Target, putative gem-associated protein 7 from Aspidochirotida (possibly a single domain): MNPNVNNTDQEDRAFLRRRFLQCLVAQRNEAAVFRMHNGLVVNAKFGTMDIDFLRIHVSALETPMGIVPEAIIRTRDIISFAFPSTP

Starting design, a 90-residue minibinder: MKVDFDKEEKEILKKFKGEILLHIPIEGIKKLFEDENGKDFPERMKAEFTDKKGNPIWVPITPKDIKNNDPKEIIKIAVKKAAKILEELQ

This is the structural model for those sequences.
Amino acid sequence: MNPNVNNTDQEDRAFLRRRFLQCLVAQRNEAAVFRMHNGLVVNAKFGTMDIDFLRIHVSALETPMGIVPEAIIRTRDIISFAFPSTP
Amino acid sequence: MKVDFDKEEKEILKKFKGEILLHIPIEGIKKLFEDENGKDFPERMKAEFTDKKGNPIWVPITPKDIKNNDPKEIIKIAVKKAAKILEELQ
């Protein structure tokens, strides 16, 4: 924290951005569920999100035709994604 | 992911069923990176619980909730918030 900085809105966004990216790093190889704009819900293992936020790399992508070992999902095709948690 | 809940948290979880989902809306991410409205954090992350009737209970995740950087701690905070929300719906 730097109490002398007056441009706090920009710094707050940078702090939240860094924390958000760190949370995604912690989710590597965890199951993820992607809600797509076309109405489909897709399961895969989360890999990483590119720094420009245009692409998400996944593995073990579940499709009606089978499991795709490696895939890239464009963020423009996603409404939201979610990480399930269990006890 | 697997989360080790304490006894109080486990009691709360008996009021829900299924998995807890930590949702990340893409539009909220874009706002965090592209615009001046990044202050509206509830649109970026939410925890979804399912009540016994199958209805979603949405728990906003605030900037305070992510300061320690641990998704498991975020979920544990969300469990306590979910209990309060459920009580308010009664």

The site has two parts. The target's Ile79 to Thr86 stretch offers backbone hydrogen bonds to the binder's strand and N-terminus, while a target helix carrying Leu16, Arg19 and Phe20 faces the binder's second and third helices.

All structures and binding effects here are predicted by computation, not measured in a laboratory. Each step mutates the working design, meaning the best so far.

## Step 1

Q: Binder Glu19 lies against target Pro84 and Thr86, and binder Leu32 against target Leu16, Arg17 and Phe20. What do E19K and L32Y do?

A: They are predicted to improve binding, and both are kept. Lys19 retains target Thr86, while Tyr32 only grazes target Arg13 and Leu16. These contacts do not explain the gain.

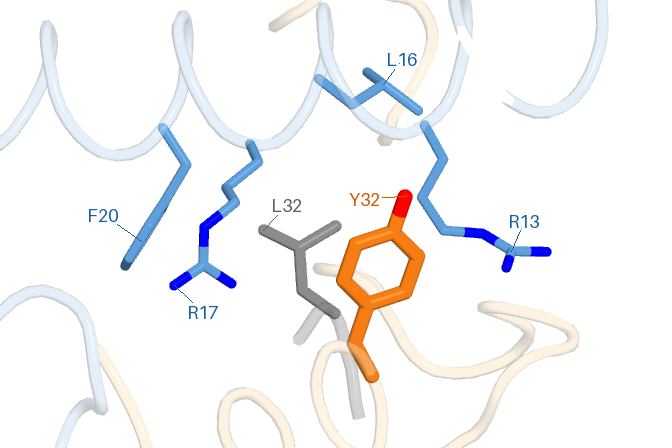
L32Y, with the old side chain gray, the new one orange, and target Arg13, Leu16, Arg17 and Phe20 blue. The close-ups each come from a single predicted structure, whose polar contacts are dashed; only those that persist from model to model count as bonds in the text.

## Step 2

Q: Binder Met1 touches target Glu30 and Ser85, Leu13 touches target Pro87, and Lys72 brushes target Ala26. How do M1F, L13F and K72R fare?

A: Binding is predicted to diminish sharply, so they are dropped. Phe1 adds contacts, including target Gln27 and Phe83, and the others keep their partners, leaving the loss unexplained.

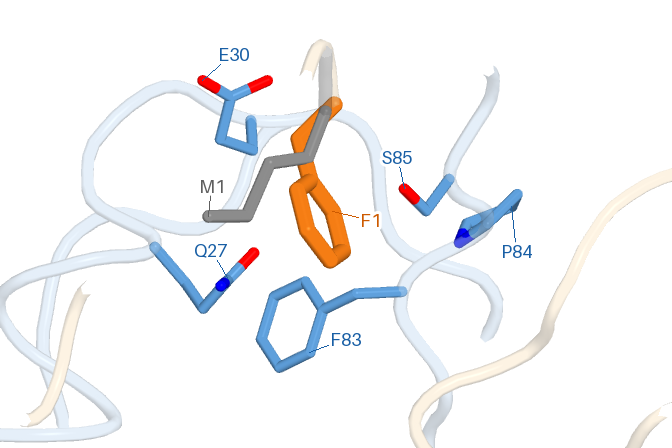
M1F beside target Gln27, Glu30 and Phe83.

## Step 3

Q: Binder Met1 meets target Glu30 and Ser85, Phe5 meets target Pro87, and Lys67 meets target Phe15 and Leu16. What follows from M1I, F5L and K67Y?

A: The set is predicted to impair binding and is discarded. Tyr67 hydrogen-bonds to target Asp12, but Leu5 scarcely reaches Pro87. Losing that ring-to-proline packing may contribute.

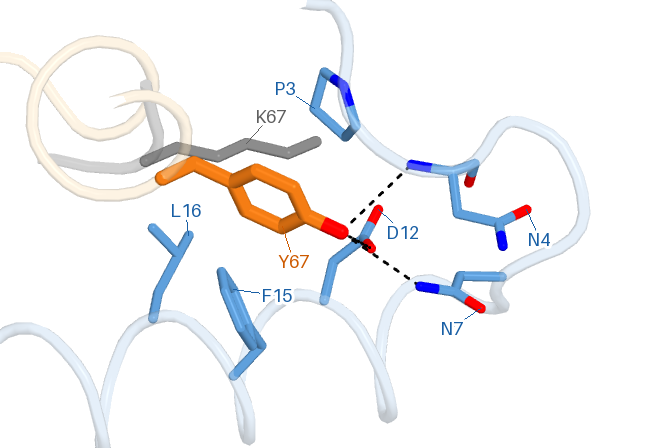
K67Y beside target Asp12, Phe15 and Leu16.

## Step 4

Q: Binder Ile26 nestles among target Thr75, Ile78, Ile79 and Phe81, Gly38 skims target Arg13, and Ile66 touches target Leu16 and Arg19. What about I26V, G38Q and I66M?

A: Together they are predicted to boost binding, and they join the working design. Val26 keeps the same partners, Gln38 makes a backbone hydrogen bond to Arg13, and flexible Met66 reaches target Phe20. Either new contact could help.

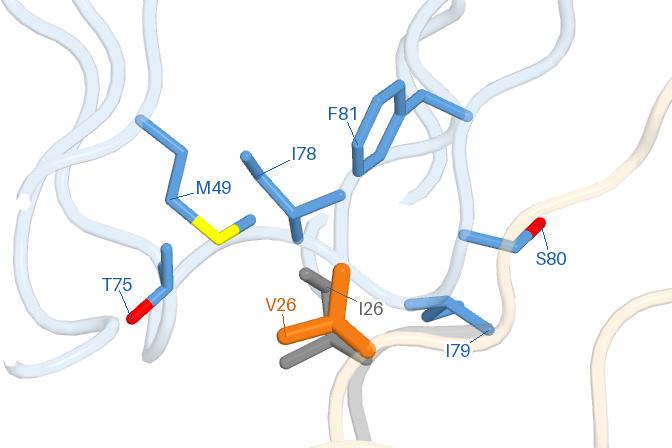
I26V among target Thr75, Ile78, Ile79 and Phe81.

## Step 5

Q: In the binder's third helix, Pro63 rests on target Leu16 and Met66 on target Arg19 and Phe20; nearby Lys72 grazes target Ala26. What do P63W, M66T and K72W bring?

A: They are predicted to diminish binding and are left out. Both tryptophans add contacts, but short, polar Thr66 misses Phe20. That loss, or crowding by the rings, may be responsible.

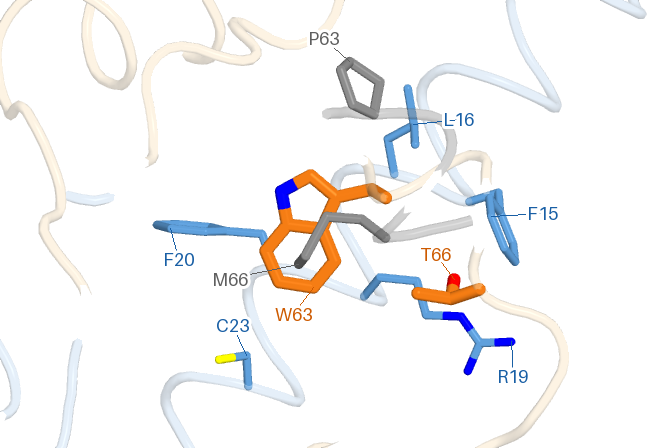
P63W and M66T beside target Leu16, Arg19 and Phe20.

## Step 6

Q: Binder Lys2 skims target Thr86 and Pro87, Val26 sits by target Ile79 and Phe81, and Lys72 brushes target Ala26. How do K2R, V26I and K72R compare?

A: Predicted binding is essentially unchanged, and the working design stands. Ile26 trades Ile79 for target Met49, and neither arginine gains a partner. Position 26 seems to accept either branched side chain.

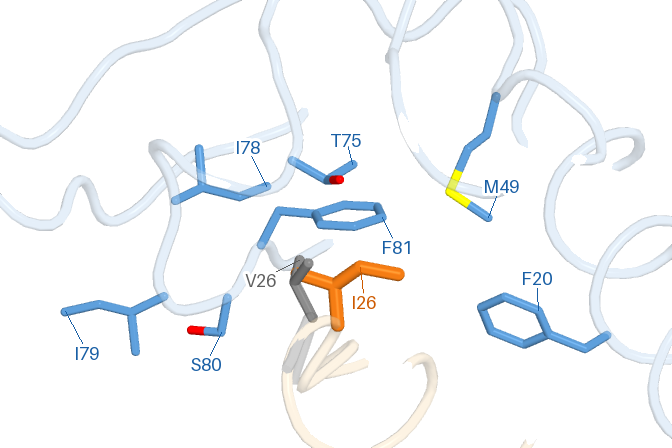
V26I among target Met49, Ile78 and Phe81.

## Step 7

Q: Binder Met1 contacts target Glu30 and Ser85, while Pro63 and Met66 cover target Leu16, Arg19 and Phe20. What happens with M1W, P63Y and M66Y?

A: A large impairment of binding is predicted, so none is kept. Trp1 shifts to target Gln27, and both tyrosines settle on Leu16, with Tyr66 missing Phe20. The rings may be too bulky here.

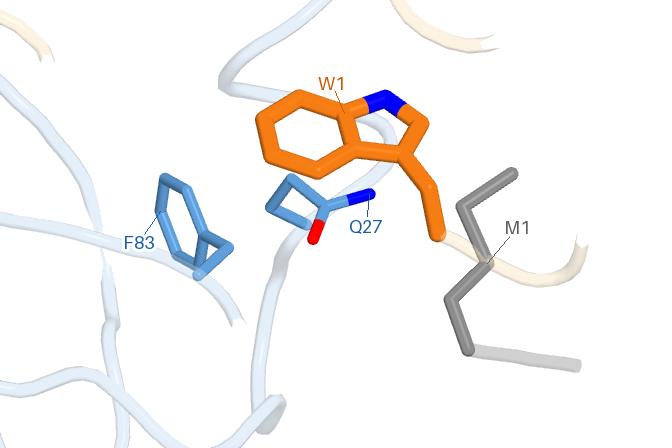
M1W near target Gln27 and Phe83, with the old binder laid onto the new pose.

## Step 8

Q: Binder Met1 lies on target Glu30 and Ser85, Ile29 touches target Phe20, and Asn69's backbone bonds to target Arg19. What do M1S, I29V and N69Q change?

A: Predicted binding holds about level, and they are not adopted. Ser1 makes only glancing contact, Val29 adds target Phe53, and Gln69 keeps the bond. Methionine may be dispensable at position 1.

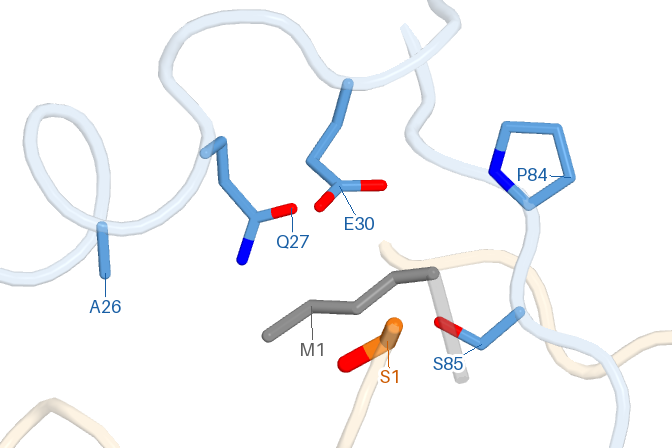
M1S beside target Glu30 and Ser85.

## Step 9

Q: Binder Phe33 spans target Leu16, Arg17, Phe20 and Phe53, and Lys67 now forms a salt bridge with target Asp12. What is the effect of F33L and K67E?

A: The pair is predicted to impair binding and is dropped. Leu33 loses Leu16 and Phe20, and Glu67 loses the bridge. Reduced hydrophobic coverage and repulsion from Asp12 are both plausible causes.

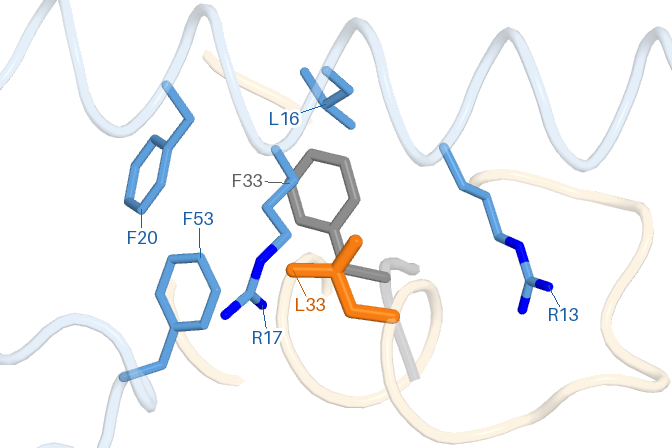
F33L among target Leu16, Arg17, Phe20 and Phe53.

## Step 10

Q: Binder Ile29 and Met66 both touch target Phe20, while Glu34 grazes target Asp52. How do I29L, E34K and M66F fare?

A: Binding is predicted to diminish, so the working design stays. Leu29 and Phe66 retain Phe20, but binder Met1 loses its backbone bond to target Thr86. Altered packing may shift the binder.

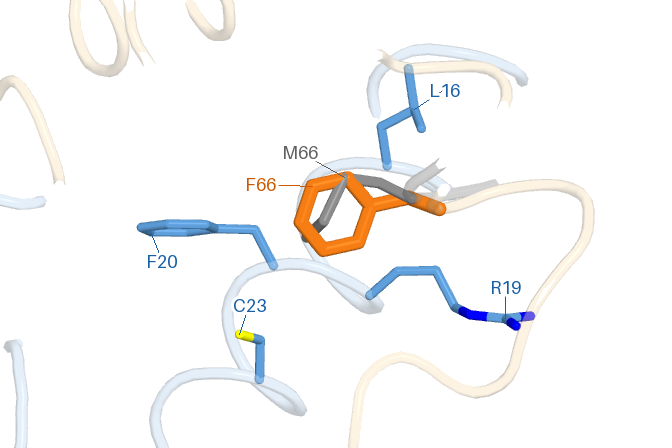
M66F beside target Arg19, Phe20 and Cys23.

## Step 11

Q: Binder Lys67 pairs with target Asp12, and Ile75 lightly touches target Ser85. What comes of K67W and I75E?

A: They are predicted to impair binding severely and are discarded. Trp67 still touches Asp12 but cannot form a salt bridge, and binder Met1 loses its backbone bonds to target Pro84 and Thr86. Either loss could matter.

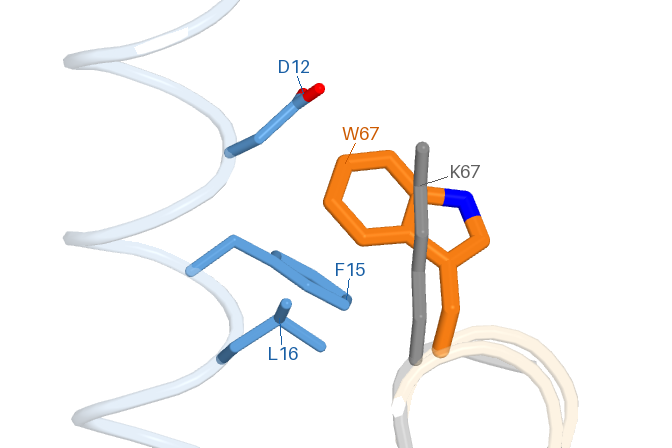
K67W beside target Asp12, Phe15 and Leu16.

## Step 12

Q: Binder Ile29 meets target Phe20, Lys30 hydrogen-bonds to target Thr75, and Pro63 meets target Leu16. What about I29F, K30N and P63Y?

A: Predicted binding diminishes greatly, and none carries forward. Phe29 and Tyr63 keep their partners, with Tyr63 also bonding to target Asp12, but shorter Asn30 loses Thr75. Lost reach and added bulk may both count.

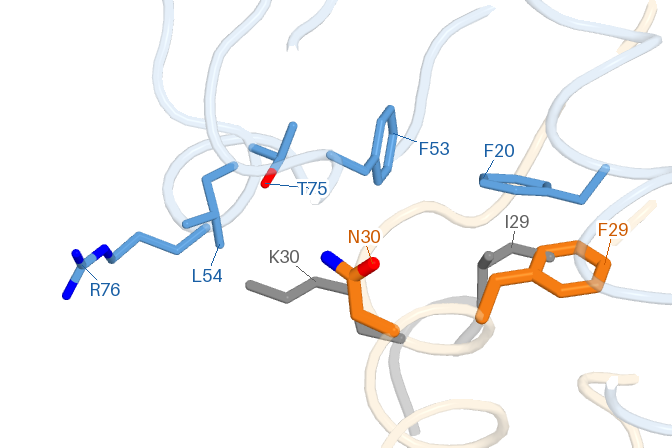
K30N and I29F near target Phe20, Phe53 and Thr75.

## Step 13

Q: Binder Met1 touches target Glu30 and Ser85, Lys7 has no stable partner, and Lys19 touches target Pro84 and Thr86. What do M1P, K7E and K19P do?

A: These mutations are predicted to improve binding and enter the working design. Pro1 adds target Gln27, Glu7 stays clear of the interface, and Pro19 makes only light contact. The prolines might help by stiffening their loops.

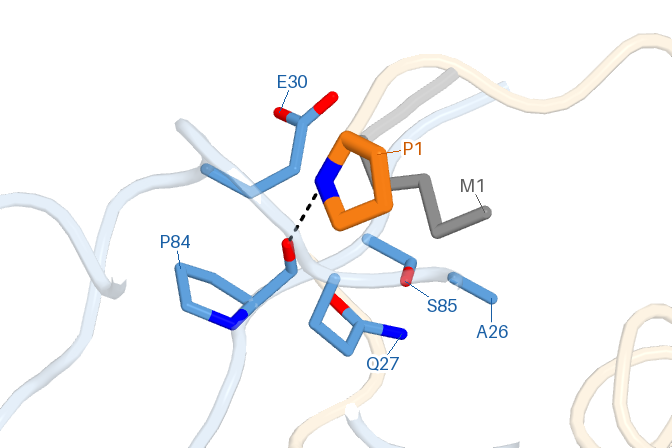
M1P beside target Gln27, Glu30 and Ser85.

## Step 14

Q: Binder Ile20 and Val26 make backbone bonds with target Ser85 and Ile79, respectively, and Phe33 covers the patch around target Phe20. What follows from I20Q, V26H and F33W?

A: They are predicted to impair binding greatly and are rejected. No reliable bound arrangement emerges, so new contacts cannot be read. Polar His26 in a largely hydrophobic niche is one possible cause.

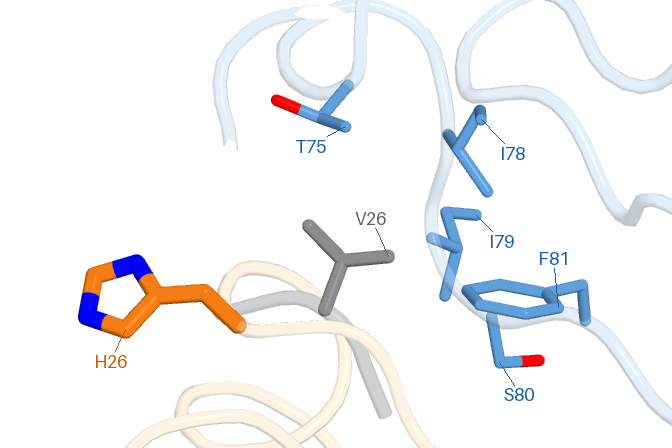
V26H near target Ile78, Ile79 and Phe81, with the variant laid onto the earlier pose.

## Step 15

Q: Binder Pro1 and Val3 make backbone bonds with target Thr86, as Ile20 does with target Ser85. How do P1R, V3I and I20E fare?

A: Binding is predicted to diminish steeply, so they are dropped. Arg1 and Glu20 form salt bridges with target Glu30 and Arg35, but Arg1 and Ile3 lack the Thr86 bonds. The strand pairing also slips by one residue, which may outweigh the bridges.

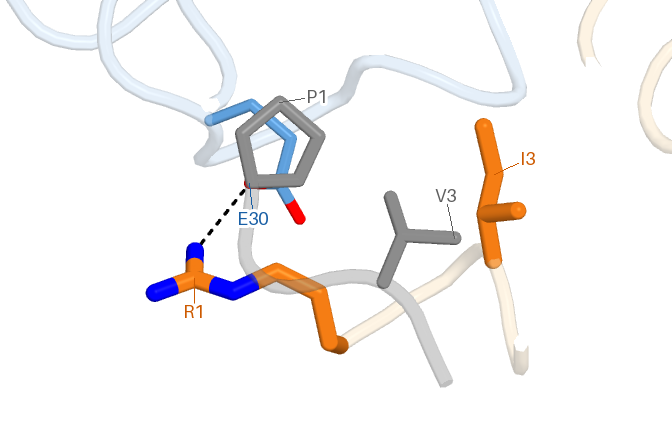
P1R and V3I near target Glu30, with the old binder laid onto the new pose.

## Step 16

Q: Binder Leu21 rests on target Pro84, and Asn69 bonds to target Arg19. What do L21Y and N69S bring?

A: Little change in binding is predicted, and neither is kept. Tyr21 adds target Ala82, while Ser69 preserves the bond, probably because it runs through the backbone.

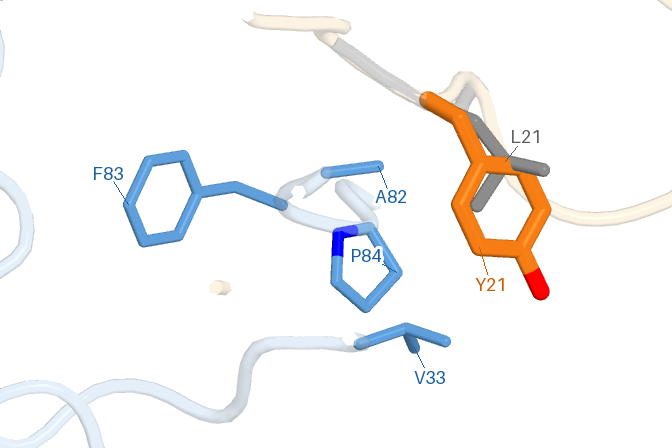
L21Y beside target Ala82 and Pro84.

## Step 17

Q: Binder Ile29 and Met45 lean on target Phe20, and Glu36 skims target Gln10 and Arg13. What happens with I29L, E36D and M45A?

A: The set is predicted to impair binding and is left out. Leu29 swaps target Phe53 for Met49, and Ala45 loses contact altogether. Poorer packing around Phe20 is a likely reason.

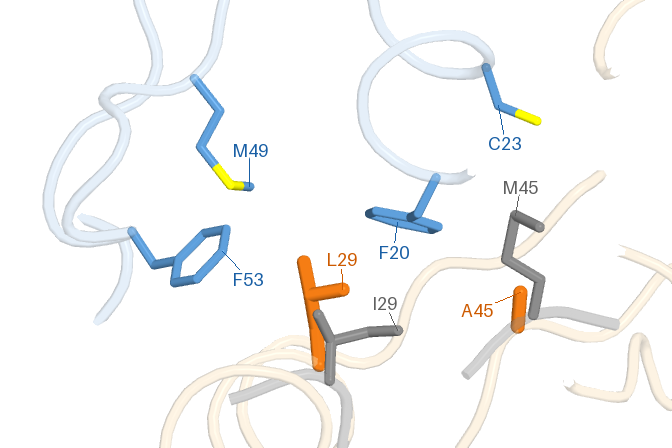
I29L and M45A near target Phe20, Met49 and Phe53.

## Step 18

Q: Binder Leu21 touches target Pro84, Phe33 covers target Leu16 and Phe20, and Lys67 pairs with target Asp12. What do L21K, F33L and K67E do?

A: They are predicted to diminish binding and are not adopted. Lys21 only grazes the target strand, Leu33 loses Leu16, and Glu67 loses the salt bridge. This echoes step 9, though the two shared mutations remain unseparated.

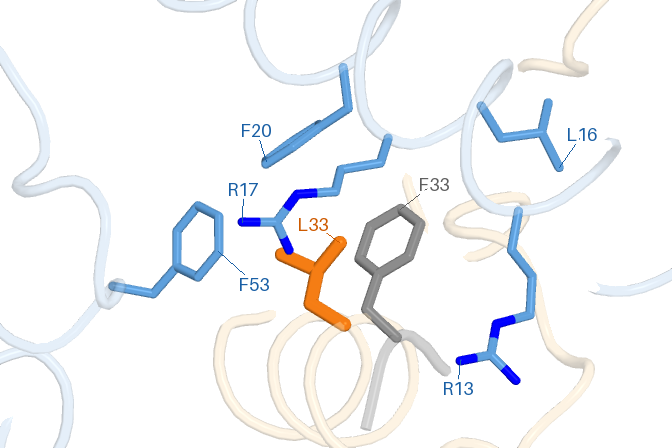
F33L beside target Leu16, Phe20 and Phe53.

## What the predictions favor

The best design comes from step 13 and is predicted to bind far better than the start. It carries M1P, K7E, E19P (by way of lysine), I26V, L32Y, G38Q and I66M.

Final design: PKVDFDEEEKEILKKFKGPILLHIPVEGIKKYFEDENQKDFPERMKAEFTDKKGNPIWVPITPKDMKNNDPKEIIKIAVKKAAKILEELQ

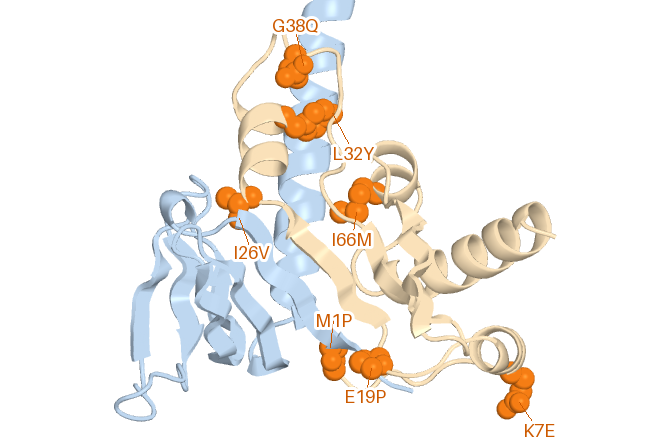
The final complex, with the target pale blue, the binder pale orange and the mutated side chains as orange spheres.

Because mutations come in groups, single-position preferences are inferences. The predictions favor preserving the backbone bonds from binder positions 1, 3, 20, 22, 24 and 26 to the target's Ile79 to Thr86 stretch, with valine or isoleucine at 26 and proline acceptable at 1 and 19.

Around target Phe20, they favor a fitted hydrophobic cluster of binder Ile24, Ile29, Phe33, Met45 and Met66. At the edges, long, positive Lys30 and Lys67 reach target Thr75 and Asp12, while binder position 69 tolerates several polar side chains.

The predictions argue against aromatic rings at binder positions 1, 29, 63, 66 and 67, polar residues at 20 and 26, smaller side chains at 33 and 45, and negative charge at 67.